Mutations in a nanobody modelled against a bacterial glutaredoxin domain-containing protein

A tryptophan, the only one in the target sequence, sits in a helical stretch of this bacterial glutaredoxin domain-containing protein, with alanines, leucines and histidines nearby. The binder is a nanobody (VHH) of 117 residues. All structures and outcomes described here are model predictions, and none is an experimental result.

Target sequence: MTLFTKDDCVRCARLKRQFNLAAMEVRVEVLDDTNSSALAHLAWHSLVEVARKNLPVLVLDDSSTEADFGRIEHLLTRRAIQYGVVFRPPSPRPGCESGQCRMN

Starting nanobody: QVQLQESGGGLVQPGGSLRLSCAASGSISRIKAMGWYRQAPGKQREPVAISYAGEPSKYAEPVKGRFTISRDNAQNKVYLQMNSLKPEDTAVYYCWLLQSSELRSSWGQGTQVTVSS

Folding the sequences together gives this model.
Amino acid sequence: MTLFTKDDCVRCARLKRQFNLAAMEVRVEVLDDTNSSALAHLAWHSLVEVARKNLPVLVLDDSSTEADFGRIEHLLTRRAIQYGVVFRPPSPRPGCESGQCRMN
Amino acid sequence: QVQLQESGGGLVQPGGSLRLSCAASGSISRIKAMGWYRQAPGKQREPVAISYAGEPSKYAEPVKGRFTISRDNAQNKVYLQMNSLKPEDTAVYYCWLLQSSELRSSWGQGTQVTVSS
Repeated sequence: MTLFTKDDCVRCARLKRQFNLAAMEVRVEVLDDTNSSALAHLAWHSLVEVARKNLPVLVLDDSSTEADFGRIEHLLTRRAIQYGVVFRPPSPRPGCESGQCRMN
Repeated sequence: QVQLQESGGGLVQPGGSLRLSCAASGSISRIKAMGWYRQAPGKQREPVAISYAGEPSKYAEPVKGRFTISRDNAQNKVYLQMNSLKPEDTAVYYCWLLQSSELRSSWGQGTQVTVSS
């Protein structure tokens, strides 16, 4: 399972705080001009145009893709449970936790 | 703007060979990858072969050992050698390139490949 991110992505940072992605066997690939391997991987899944407009993007173990943040959060929650990894559950309510408040 | 022009498509018998060519022109700078996608009738466009700067070329599993991608970086061209063609290879083949980490990609207009007895 691979999560594509950028350094200036607020939602990407939220997922990294919410989940221990490494402990869940989720590889994080940061898209930048020097990371030819990440760009190659993104292009292979036909995600270049999607990732240009929307990050993060998830590639599942079966090579299917997900770009909806709520669905990504749900899929990562299920994976954390499957791996027995402690995580911060998704919050549907507006509130500040150790990080971002609701972004409007 | 980048313009991509494909050539070399056509009709061929099963077991035959074709070579596709693609030339890039226009505002071409910092090309990171060039490659080929295909779209069969009623299917989504899928990657076939991609040549990446600094990485080994990657191939779709159904074409491994039959198709070979090559690049001419000096002329900004990419080629797809297609051997041992099968009816399931019938599709429109699109040239594609990626210019930077800004994720700018460009598509050709496509060339038809038909494999039929």

Residues are numbered sequentially along each chain, without an antibody numbering scheme. Each round mutates the current lead, the best design so far, and is compared with it. At the outset this is the starting nanobody, which the model cannot place reliably on the target.

Round 1 models Leu98Phe, Ser100Asn and Ser105Tyr in the binder's CDR3, and together they appear to impair binding. Two aromatic rings and an amide add bulk to the loop, but neither design docks convincingly, so contacts cannot explain the loss. The mutations are dropped.

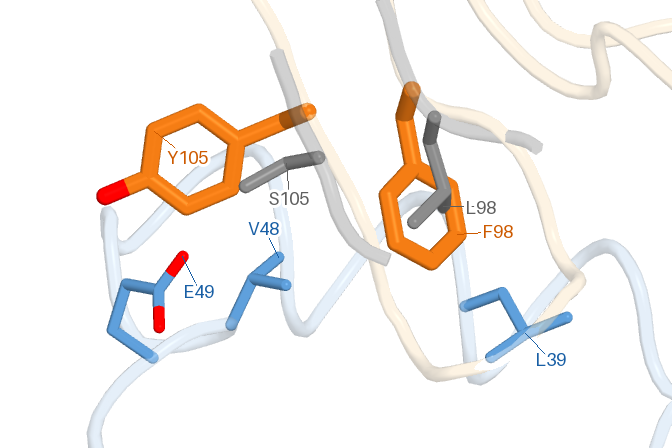
Ser105Tyr and Leu98Phe beside target Leu39, Val48 and Glu49, with old side chains in gray, new ones in orange and target residues in blue. The close-ups each come from a single predicted structure, whose polar contacts are dashed; the text goes by what most predictions agree on, which may be fewer bonds.

In round 2, with Lys58Leu and Tyr59His in CDR2 and Ser105His in CDR3, predicted binding stays about where it is. The set removes a positive charge and adds two imidazole rings without settling the nanobody on the target, and it is not kept.

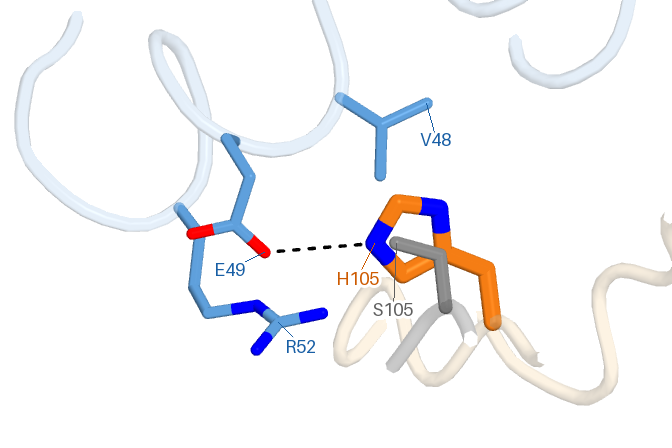
Ser105His with target Val48, Glu49 and Arg52.

Assuming the binder acquires Glu102Ser and Ser105Glu in round 3, the complex is expected to be about as stable as before. The pair in effect moves a negative charge three places along CDR3. The binding mode remains uncertain and the current lead stands.

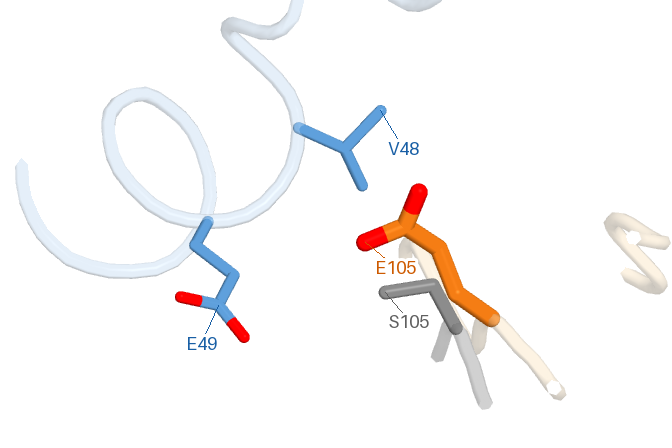
Ser105Glu with target Val48 and Glu49.

Round 4 combines Ile50Met in CDR2 with Trp96Arg and Ser101Trp in CDR3, which weakens the predicted interaction. A branched side chain becomes flexible, an aromatic one becomes charged, and a small polar one becomes very large. Any of these could be costly, and there is no dependable pose from which to judge. All are discarded.

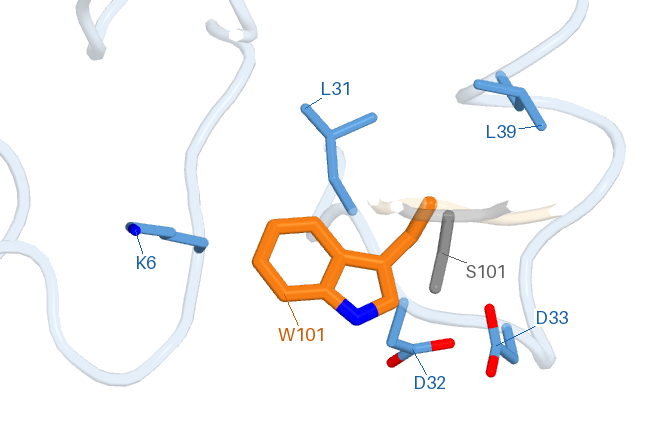
Ser101Trp with target Lys6, Leu31, Asp32, Asp33 and Leu39.

If we introduce Tyr52Leu and Ala53Val in CDR2 and Ser101Asp in CDR3, as in round 5, the model shows roughly steady binding. Making CDR2 more aliphatic and CDR3 more acidic yields no well-defined interface, and the set is left behind.

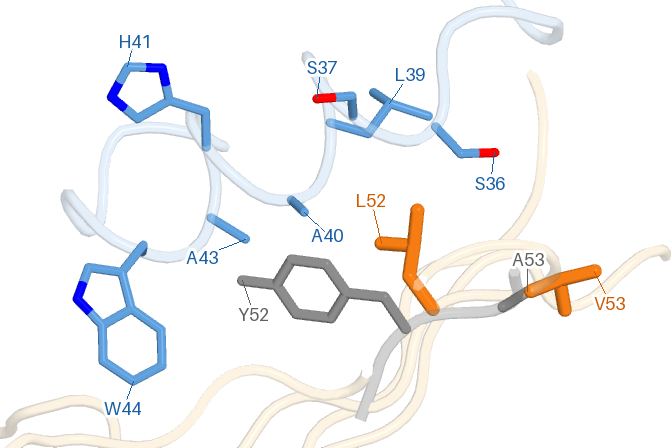
Tyr52Leu and Ala53Val with target residues including Ser36, Leu39, Ala40 and Trp44.

In the round 6 variant, with Tyr52Phe in CDR2 and Glu102Ser in CDR3, the predicted interaction is largely unchanged. The first mutation strips a hydroxyl from the ring and the second removes a charge. Placement on the target is still unresolved, and the pair is not adopted.

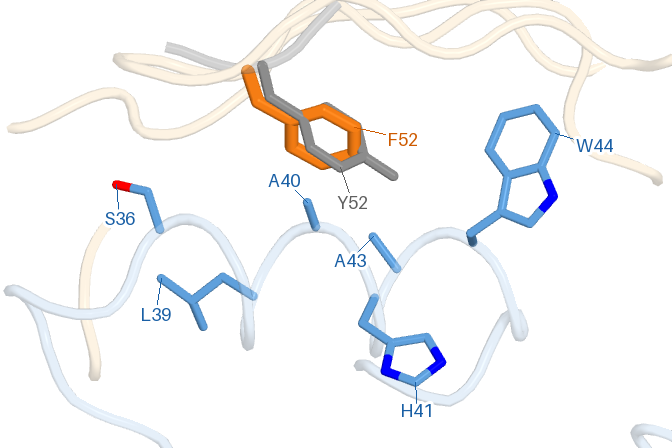
Tyr52Phe with target residues including Ser36, Leu39, Ala40 and Ala43.

Round 7 models Ser105Ile alone, and it appears to impair binding. Here the loss belongs to one mutation, the exchange of a small polar CDR3 residue for a branched hydrophobic one, although no trustworthy contacts are available to explain it. The serine stays.

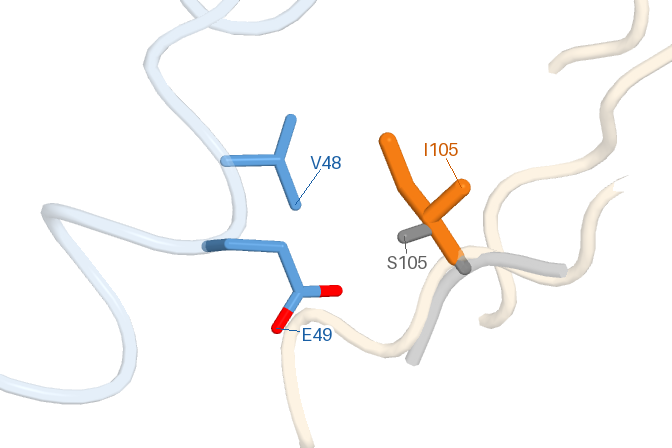
Ser105Ile with target Val48 and Glu49.

With Lys58Arg alone in round 8, predicted binding holds about level. Arginine keeps the positive charge at this CDR2 position and offers a broader, flatter end group, but that is not enough to fix the nanobody's orientation. The current lead is unchanged.

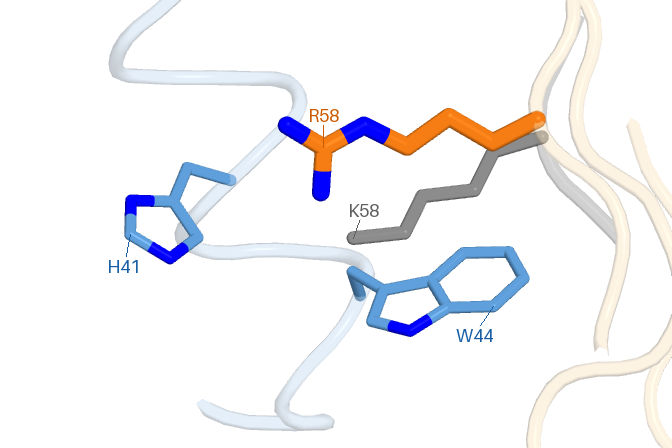
Lys58Arg with target His41 and Trp44.

Should the binder acquire Lys58Ile and Tyr59Gly in CDR2 and Leu98Arg in CDR3, as in round 9, the complex is predicted to be less stable. Losing a ring to glycine could loosen the nanobody's own structure, as could putting a charge in place of leucine, but both ideas are conjecture while the pose is uncertain. The set is rejected.

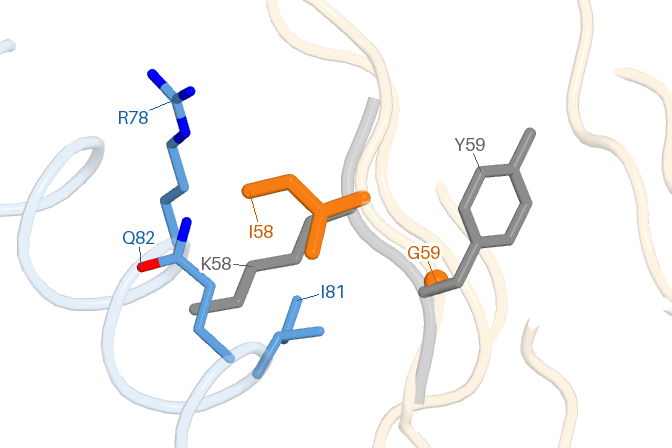
Lys58Ile and Tyr59Gly with target Arg78, Ile81 and Gln82, the old binder being superimposed on the new pose.

Round 10 pairs Tyr59Met in CDR2 with Ser100His in CDR3, which leaves the predicted interaction much as it is. One loop loses a ring and the other gains one, with no credible docking before or after. The starting nanobody remains the current lead.

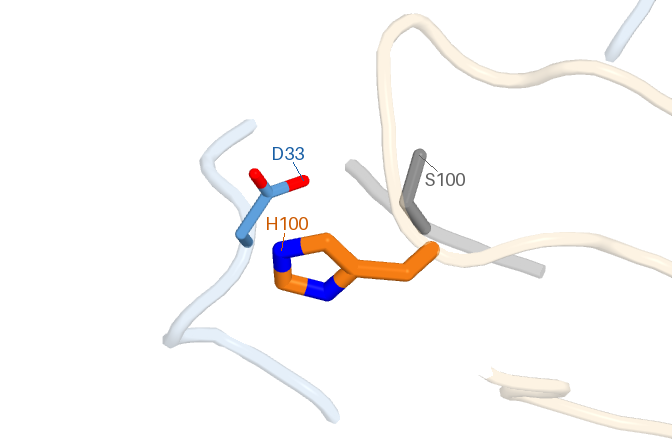
Ser100His with target Asp33.

If we introduce Tyr52Phe and Lys58Arg in CDR2 and Ser105Glu in CDR3, as in round 11, the model shows tighter binding. The nanobody now takes up a defined position. Its Phe52 rests against target Ser36, Leu39 and Ala40, a mostly nonpolar helical surface that should suit a ring with no hydroxyl to bury. Binder Arg58 lies against target Trp44, where the long side chain and flat guanidinium group are a natural match for an indole. Binder Glu105 touches target Val48, though it also brings its charge close to that of target Glu49.

Each of these mutations has appeared before without benefit, Lys58Arg alone and the other two each alongside Glu102Ser. The gain therefore seems to depend on the combination, and no single member can be credited. All three are carried forward.

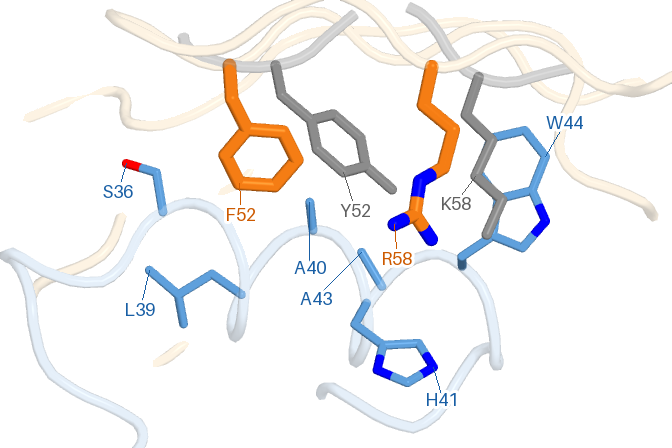
Tyr52Phe and Lys58Arg with target Ser36, Leu39, Ala40, His41, Ala43 and Trp44.

In the round 12 variant, with Phe52Gln and Arg58His in CDR2 and Leu103Val in CDR3, the predicted interaction is greatly weakened. The defined pose is lost. In the current lead, binder Phe52 covers target Ser36, Leu39 and Ala40, binder Arg58 meets target Trp44, and binder Leu103 fits against target Ala51 and Arg52. Making the first polar and shortening the other two plausibly undermines several supports at once, though their shares cannot be separated. None is kept.

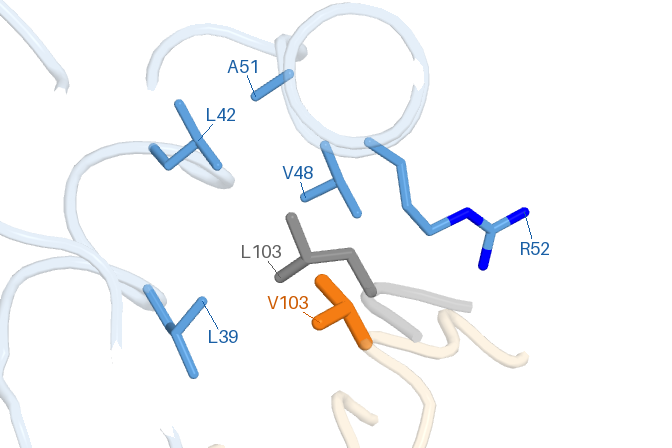
Leu103Val with target Leu39, Leu42, Val48, Ala51 and Arg52.

Round 13 models Glu55Leu in CDR2 and Gln99Lys in CDR3, and the pair appears to enhance binding. Binder Glu55 touches target Ser36 and Ser37, whereas the leucine touches only Ser36. Position 99 has no lasting contact with the target as either glutamine or lysine, and binder Arg104 moves close to the like-charged target Arg52. These contacts do not account for the gain. One possibility is that a more positive binder suits a site bearing target Asp32, Asp33 and Glu49, since both mutations shift the charge that way. Both enter the current lead.

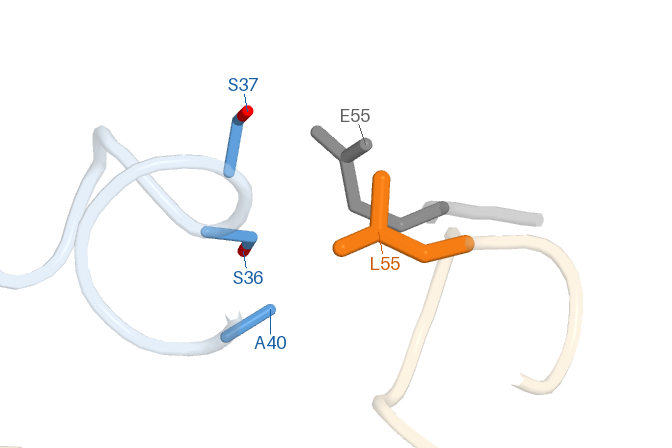
Glu55Leu with target Ser36, Ser37 and Ala40.

With Leu103Lys in CDR3 in round 14, predicted binding goes down. The leucine nestles among target Leu42, Ala51 and Arg52, while the lysine gives up these contacts and touches target Leu39 instead. Binder Lys32 also loses its hydrogen bond to the backbone of target Asp33. The likely reason is that a largely hydrophobic patch flanked by an arginine is a poor home for a positive charge. Leu103 is retained.

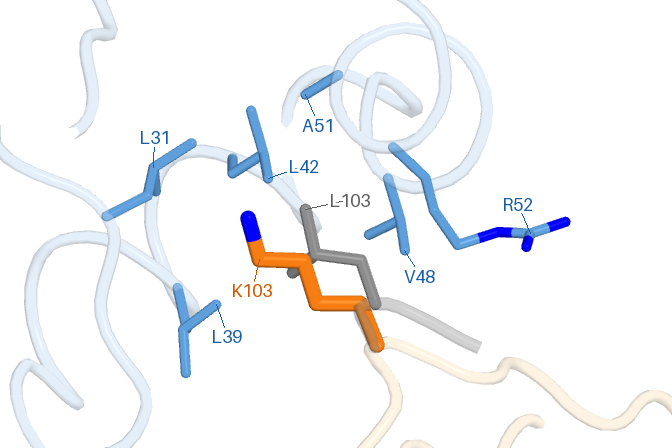
Leu103Lys with target Leu31, Leu39, Leu42, Val48, Ala51 and Arg52.

Assuming the binder acquires Ala33Gly in CDR1 in round 15, the complex is predicted to be far more stable. Neither the alanine nor the glycine makes a persistent contact with the target, so the effect seems indirect. The neighbouring binder Lys32 gives up its hydrogen bond and packing with target Ser36 and comes to lie against target Asp33, while binder Ile50 gains contact with target Ala40. Removing the methyl group may free space or backbone motion that lets these residues settle more closely. The glycine is carried forward.

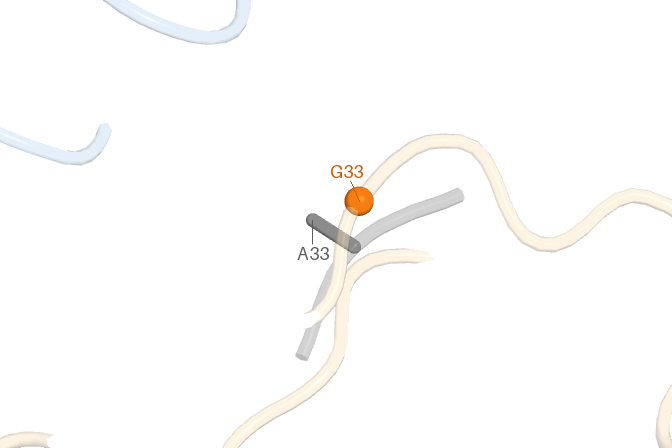
Ala33Gly in the binder, with no target residue near enough to be drawn.

Round 16 makes Ala53Glu in CDR2, which leaves the predicted interaction essentially alone. Alanine and glutamate each only graze target Ser36, suggesting that the position lies at the rim of the interface, where a charged group can remain in water. The mutation is not adopted.

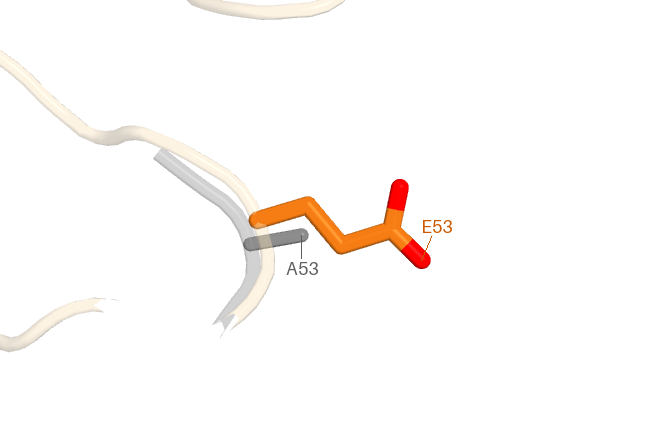
Ala53Glu, with no target residue near enough to be drawn.

If we introduce Ala53Gly, as in round 17, the model shows about steady binding. The glycine likewise just brushes target Ser36. Binder Phe52 picks up contact with that serine, and binder Leu98 shifts from target Val48 to Leu39, with no evident net benefit. Position 53 thus appears tolerant of both a larger and a smaller residue, and the alanine stays.

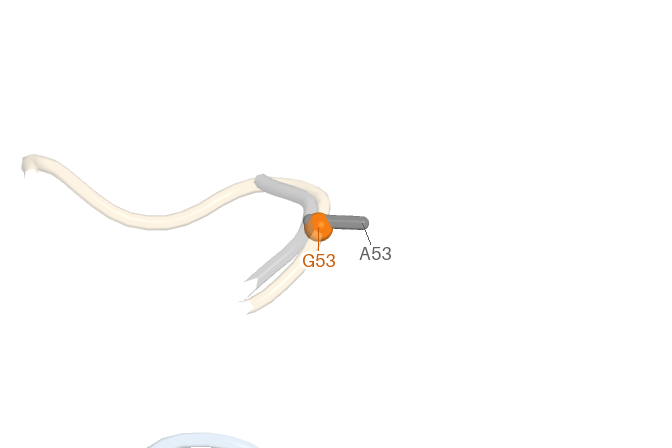
Ala53Gly, with no target residue near enough to be drawn.

The best design overall is the one reached in round 15, which differs from the start by Ala33Gly, Tyr52Phe, Glu55Leu, Lys58Arg, Gln99Lys and Ser105Glu. It is predicted to bind far better than the starting nanobody, and its interface is modelled with confidence.

Final nanobody: QVQLQESGGGLVQPGGSLRLSCAASGSISRIKGMGWYRQAPGKQREPVAISFAGLPSRYAEPVKGRFTISRDNAQNKVYLQMNSLKPEDTAVYYCWLLKSSELRESWGQGTQVTVSS

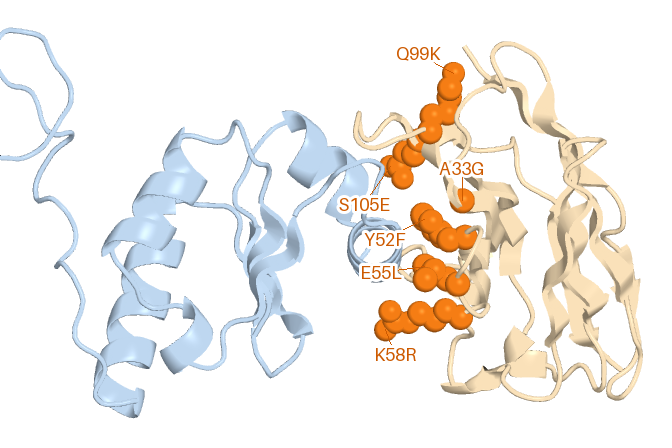
The whole final complex, with the target in pale blue, the binder in pale orange and the side chains that differ from the start as orange spheres.

For this target, the predictions favor a binder that covers the helical surface from Ser36 to Arg52 with mostly nonpolar side chains. Target Trp44 is surrounded by binder Ile50 and Arg58 and the framework residues Pro47 and Ala60. Binder Phe52 covers target Leu39 and Ala40, with binder Leu55 alongside at target Ser36. Target Ala43 meets binder Trp96 and accepts a backbone hydrogen bond from binder Tyr37. Further along, binder Leu98 and Glu105 touch target Val48, and binder Leu103 occupies the patch formed by target Leu42, Ala51 and Arg52.

The acidic loop at the edge of the site takes polar and positive partners. Target Asp33 forms a salt bridge with binder Arg30 and hydrogen bonds with binder Lys32 and Ser101, and the serine also engages target Lys6 and Asp32. Several of these contacts are seen only in the model and are not probed by single mutations.

The clearest single-residue preferences are for glycine over alanine at binder position 33 and for leucine over lysine at 103. Phenylalanine at 52, arginine at 58 and glutamate at 105 are favored as a set, despite the nearby target Glu49, and leucine at 55 and lysine at 99 are favored as a pair. Position 53 seems to offer little. The predictions argue against a positive charge at 103, against isoleucine at 105 in the starting background, and against trading Phe52, Arg58 and Leu103 together for more polar or shorter side chains.